# Shaping a nanobody interface on precorrin-2 dehydrogenase

The starting design is a 114-residue nanobody (VHH) set against a largely helical patch of precorrin-2 dehydrogenase from Staphylococcus. All structures and outcomes here are computed, and none has been tested by experiment.

Target sequence: MIPLMFDISDKQVVVIGGGKVAERRVQTLAQYTKHILVISPTLTDVLQKLFENSVIKWCKREFQVADVQTASLIIVATNDSATNKQVLEAKPHHALVNYAEDVTAGDIAFPSILQRGKLTLSVSTQGASPRTHFSNTTRIS

Starting nanobody: QVQLVESGGGLVQAGGSLRLSCAASGSTSNIFSMGWYRQAPGKQRELVAAISSIGNINYADSVKGRFTLSRDNAKNTVYLQMNSLKPEDTAVYYCNVTSPRVYWGQGTQVTVSS

Numbering runs sequentially along each chain and follows no antibody scheme. The binder's S33, Y37 and N96 hydrogen-bond to target N53, and binder A50 rests against it. Around this center, CDR1 lies on target Q27 and Q31, CDR2 reaches target Q31, T33, K34 and S54, and CDR3 meets target K49 and L50. Each mutant is made from the running best and compared with it.

## CDR1 and the target helices

The first mutant, S33L, replaces a binder serine that hydrogen-bonds to target N53 and packs against it. Relative to the starting design, S33L is likely to be detrimental to binding, and it is set aside. No reliable pose emerges. Leucine is larger and has no hydroxyl, so it probably both crowds the asparagine and deprives it of a partner.

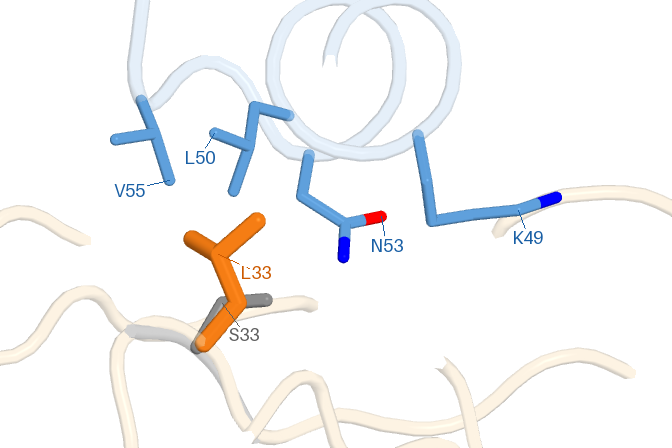
S33L laid onto the earlier pose near target K49, L50, N53 and V55, with the old side chain gray, the new one orange and target residues blue. Each close-up shows one of several predicted models, with close polar atoms joined by dashes; the discussion ignores those that don't recur across predictions.

Next door, F32K replaces the ring that lies on target Q27 and Q31. If this replacement is made, binding is likely to be poorer, so the starting design stands. Again the pose is uncertain. A charged amine may be costly to bury where a nonpolar ring sat.

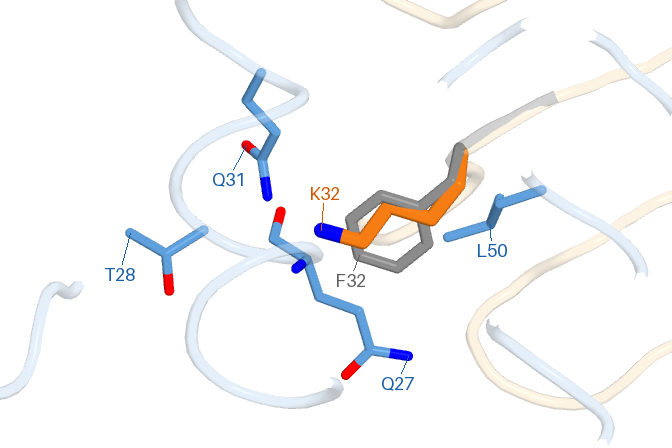
F32K laid onto the earlier pose near target Q27, T28, Q31 and L50.

F32L exchanges the same ring on target Q27 and Q31 for a branched aliphatic group. Its predicted effect is to boost binding greatly, and it becomes the running best. The leucine keeps both glutamine contacts and adds target L50, while binder P100 comes to rest on target Q27. Leucine probably fits between the helices better than a flat ring while keeping the site hydrophobic.

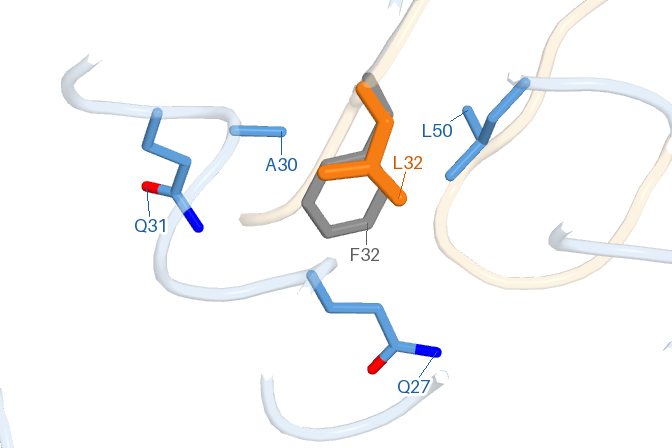
F32L with target Q27, A30, Q31 and L50.

## The tip of CDR2

I54L changes the branching of a binder side chain that packs on target Q31, T33 and K34. It is likely to be beneficial for binding relative to the running best, and it is carried forward. Leucine touches the same residues, but contacts shift elsewhere. Binder L32 reaches target A30, binder T98 reaches target K49, and binder S99 hydrogen-bonds to target Q27, against which binder P100 no longer packs. The gain may come from this resettling.

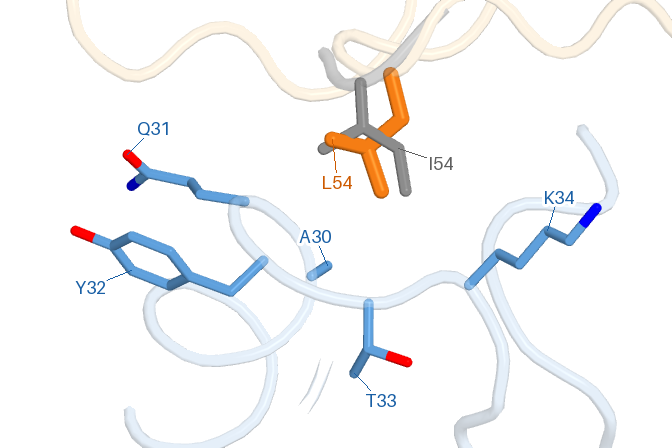
I54L with target A30, Q31, Y32, T33 and K34.

L54V shortens that leucine on target Q31, T33 and K34. With this replacement, binding is likely to be far poorer, and leucine stays. Valine retains target T33 and K34 but trades Q31 for Y32, and binder T98 loses target K49. The shorter side chain may be unable to fill the site without shifting the binder.

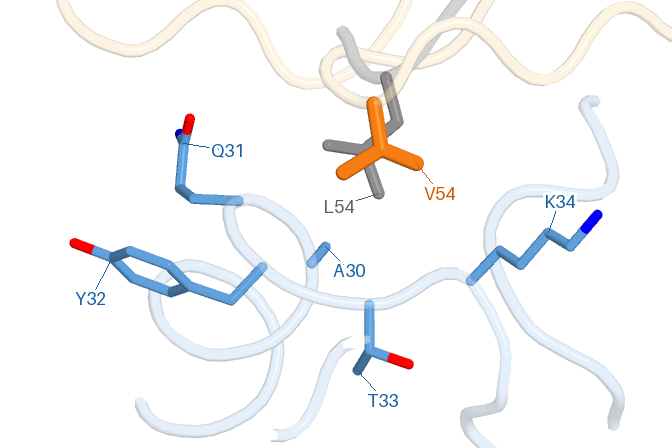
L54V with target A30, Q31, Y32, T33 and K34.

## CDR3 along the helices

T98V/P100N alters a binder threonine lying on target K49 and L50 and a proline whose backbone hydrogen-bonds to target Q27. The pair is predicted to boost binding and becomes the running best. Binder V98 packs on target L50 alone, and binder N100 only grazes target E23, Q27 and V46. Binder S99 now bonds to target Q27 through its backbone, and binder L32 loses target Q31. Valine plausibly suits a leucine neighbor, and removing proline may relax the loop, but neither replacement can be credited separately.

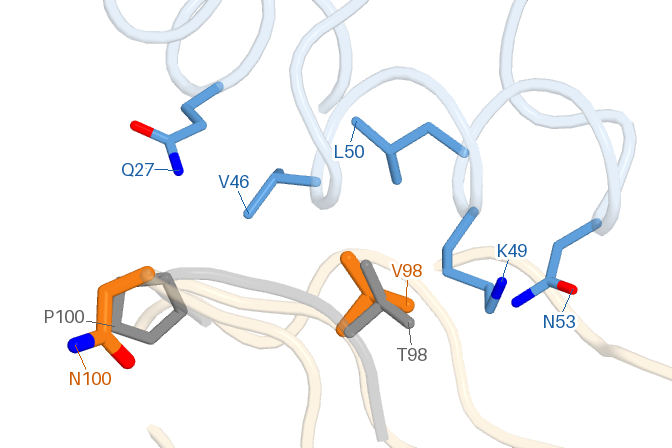
T98V/P100N with target Q27, V46, K49, L50 and N53.

## The CDR2 flank

N58K replaces a binder asparagine that touches and hydrogen-bonds to target S54. It is likely to be neutral for binding, and the running best is unchanged. Lysine keeps the packing but loses the hydrogen bond, which suggests that this bond contributes little.

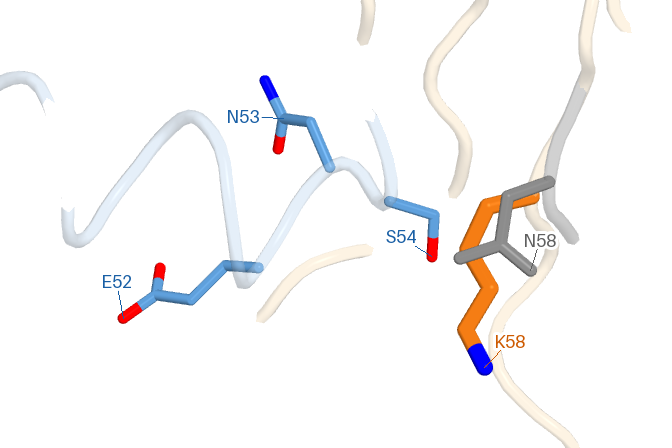
N58K with target E52, N53 and S54.

L54I restores isoleucine where the binder's leucine now packs on target T33 and K34. If it is made, binding is likely to be comparable, and leucine is retained. Isoleucine regains target Q31, while binder L32 loses target A30. Leucine's earlier advantage thus seems to depend on the rest of the binder, and either isomer appears large enough here.

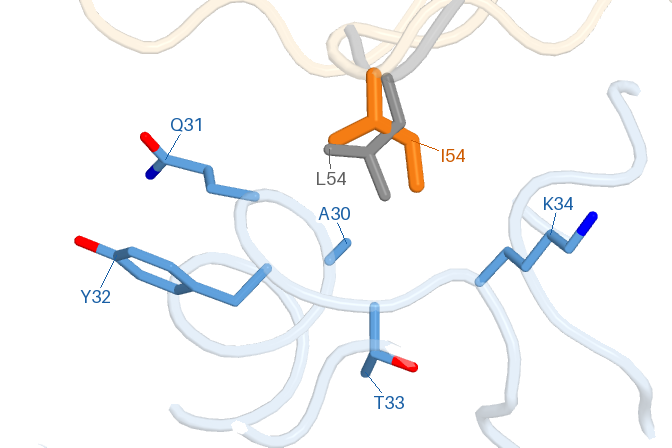
L54I with target A30, Q31, Y32, T33 and K34.

## Around target N53

N96K replaces the CDR3 asparagine that hydrogen-bonds to target N53. The predicted effect is a sharp reduction in binding, and the mutant is dropped. It has no dependable pose. Lysine is probably too long for this compact polar site, and its charge would lie near target K49.

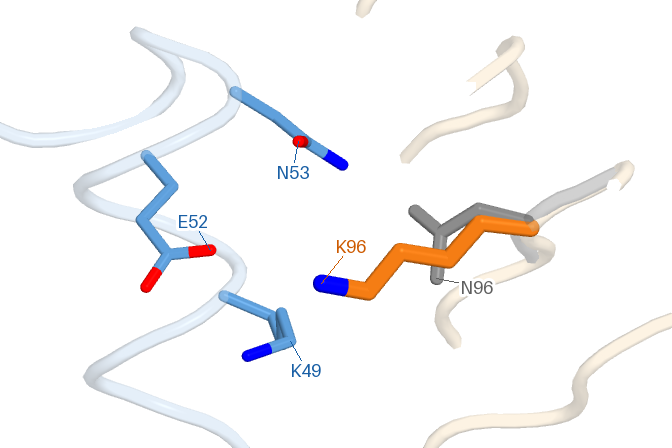
N96K laid onto the earlier pose near target K49, E52 and N53.

A50G removes the binder methyl group that rests on target N53. It is likely to be detrimental to binding relative to the running best, so alanine stays. Glycine scarcely reaches target N53, and binder S33 and N96 both lose their hydrogen bonds to it. The methyl may hold the asparagine in position for those partners.

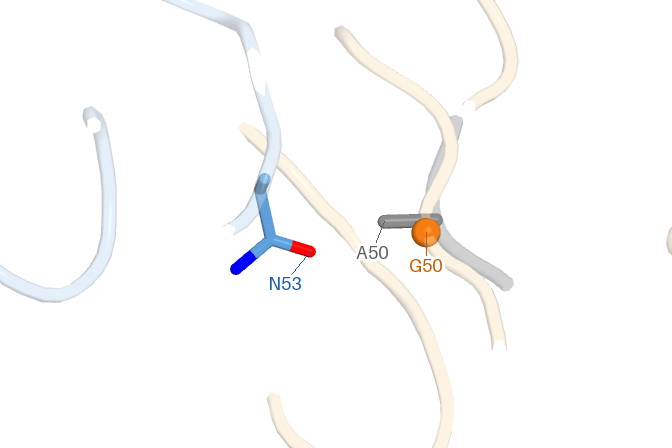
A50G with target N53.

N96Y/V102P changes both the binder asparagine bonded to target N53 and a valine packed on target D45, V46 and K49. If both replacements are made, binding is likely to be much poorer, and neither is kept. The tyrosine lies on target K49 without the bond to N53, and the proline only brushes target D45 and V46. Either loss could matter, although the result agrees with N96K in suggesting that long or bulky side chains fit poorly at binder position 96.

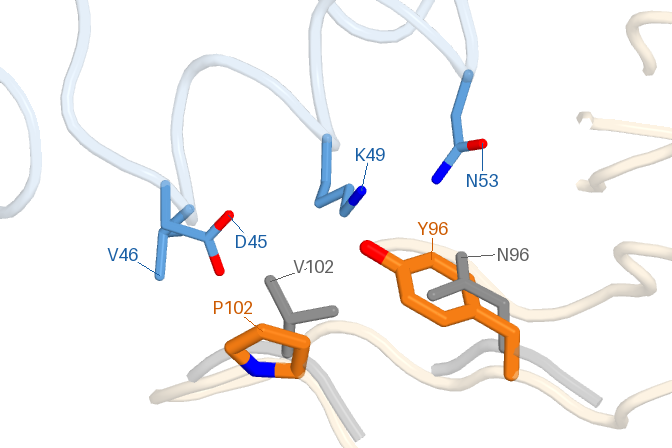
N96Y/V102P with target D45, V46, K49 and N53.

## Across the three loops

N56G removes a CDR2 side chain that barely reaches target K34. It is expected to leave binding as it was and is not adopted. Glycine is similarly marginal to target K34, so the asparagine probably contributes little.

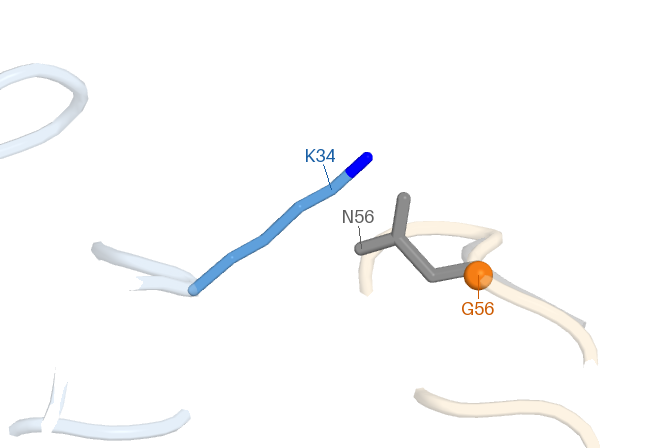
N56G with target K34.

L32R/V98T replaces the binder leucine on target Q27, A30 and L50 and the valine that also meets target L50. The pair is likely to be highly detrimental to binding, and the running best stands. The nanobody takes a different pose, with its R32 on target L37 and its T98 on target A66. Arginine is the likelier cause, since threonine occupied position 98 in the earlier pose and F32K also fared poorly, but this mutant does not separate the two.

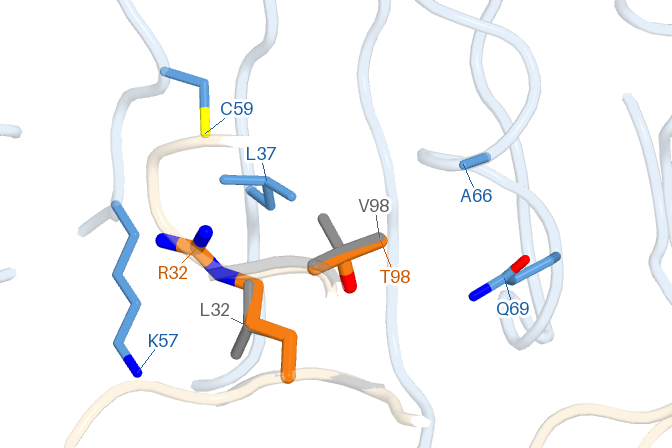
L32R/V98T near target L37, K57, C59, A66 and Q69, with the old binder laid onto the new pose.

S99A removes the hydroxyl from a CDR3 residue whose backbone hydrogen-bonds to target Q27. With alanine, binding is likely to be comparable, and serine is retained. The bond persists, as expected for one that needs no side chain.

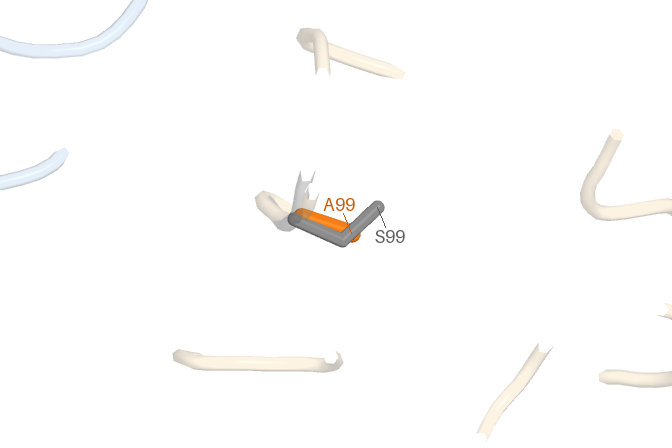
S99A, with no target residue close enough to be drawn.

S33T/V102T changes the binder serine bonded to target N53 and the valine on target D45, V46 and K49. Together they are predicted to reduce binding and are set aside. The threonine at binder position 33 keeps the bond and also packs on target N53, as does binder L47. Binder T102 hydrogen-bonds to target D45 but gives up the valine's packing, and binder L32 loses target A30. An exposed hydrogen bond may not repay the lost packing, though crowding at target N53 could also be responsible.

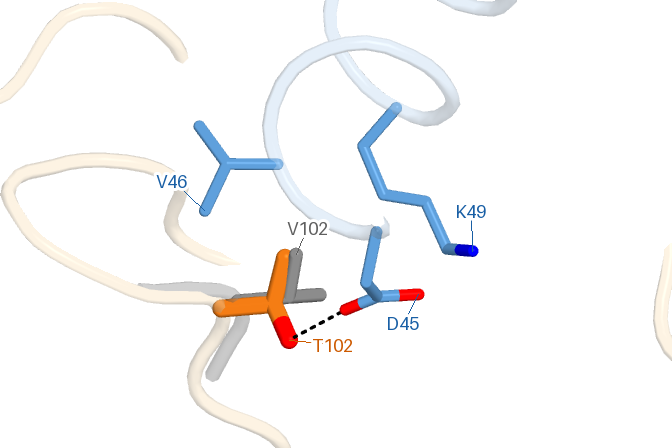
V102T with target D45, V46 and K49.

## Beside target S54

N58D puts a negative charge on the binder residue that packs on and hydrogen-bonds to target S54. It is likely to be neutral for binding relative to the running best, and it is not taken up. Aspartate preserves both interactions, probably because its shape closely matches that of asparagine.

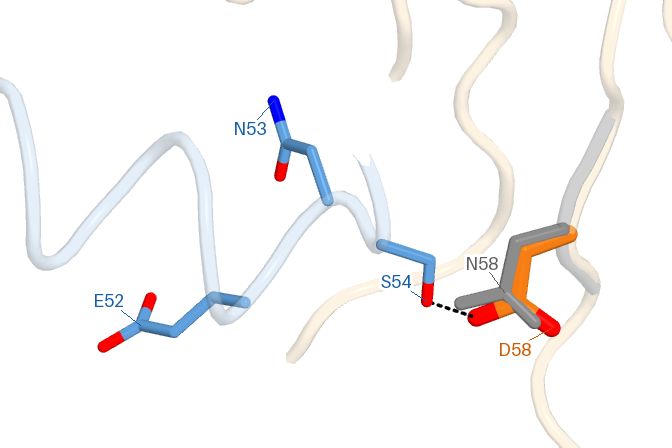
N58D with target E52, N53 and S54.

N58V makes that same partner of target S54 nonpolar. If it is made, binding is likely to be comparable, so asparagine remains. Valine packs on target N53 and S54 without a hydrogen bond, while binder N56 bonds to the backbone of target S54. Tolerance of positive, negative and nonpolar groups suggests a partly exposed, undemanding position.

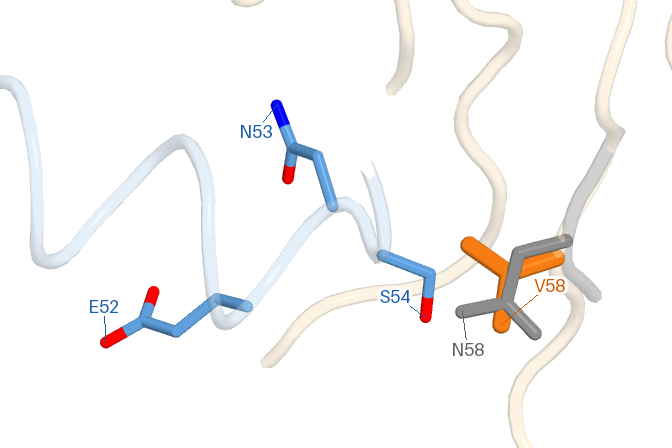
N58V with target E52, N53 and S54.

## What the target asks of a binder

The best design overall is F32L/I54L/T98V/P100N. Its interface is modelled with confidence, and its predicted binding is far better than that of the starting design.

Final nanobody: QVQLVESGGGLVQAGGSLRLSCAASGSTSNILSMGWYRQAPGKQRELVAAISSLGNINYADSVKGRFTLSRDNAKNTVYLQMNSLKPEDTAVYYCNVVSNRVYWGQGTQVTVSS

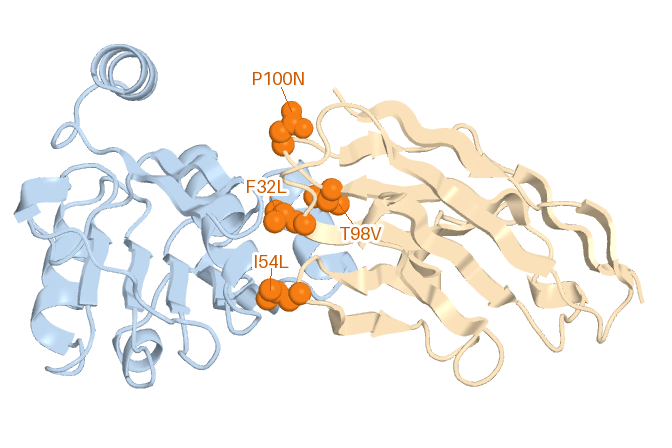
The whole final complex, with the target pale blue, the binder pale orange and side chains that differ from the start shown as orange spheres.

The predictions favor a compact, mostly polar cradle for target N53, made of binder S33, N96 and Y37 and supported by the methyl of binder A50. Binder Y37, which also bonds to target E52, and W104, which lies on target K49, are never varied, so their importance is untested.

Around that center, the predictions favor aliphatic packing. Leucine suits binder position 32, against target Q27, A30 and L50, and leucine or isoleucine suits position 54, against target T33 and K34. Valines at binder positions 98 and 102 cover target L50 and target D45, V46 and K49 respectively, although both are tested only in paired replacements. Binder positions 56, 58 and 99 tolerate the changes tried.

The features to avoid, on these predictions, are a positive charge at binder position 32, larger side chains at 33 or 96, and trimming position 50 to glycine or position 54 to valine.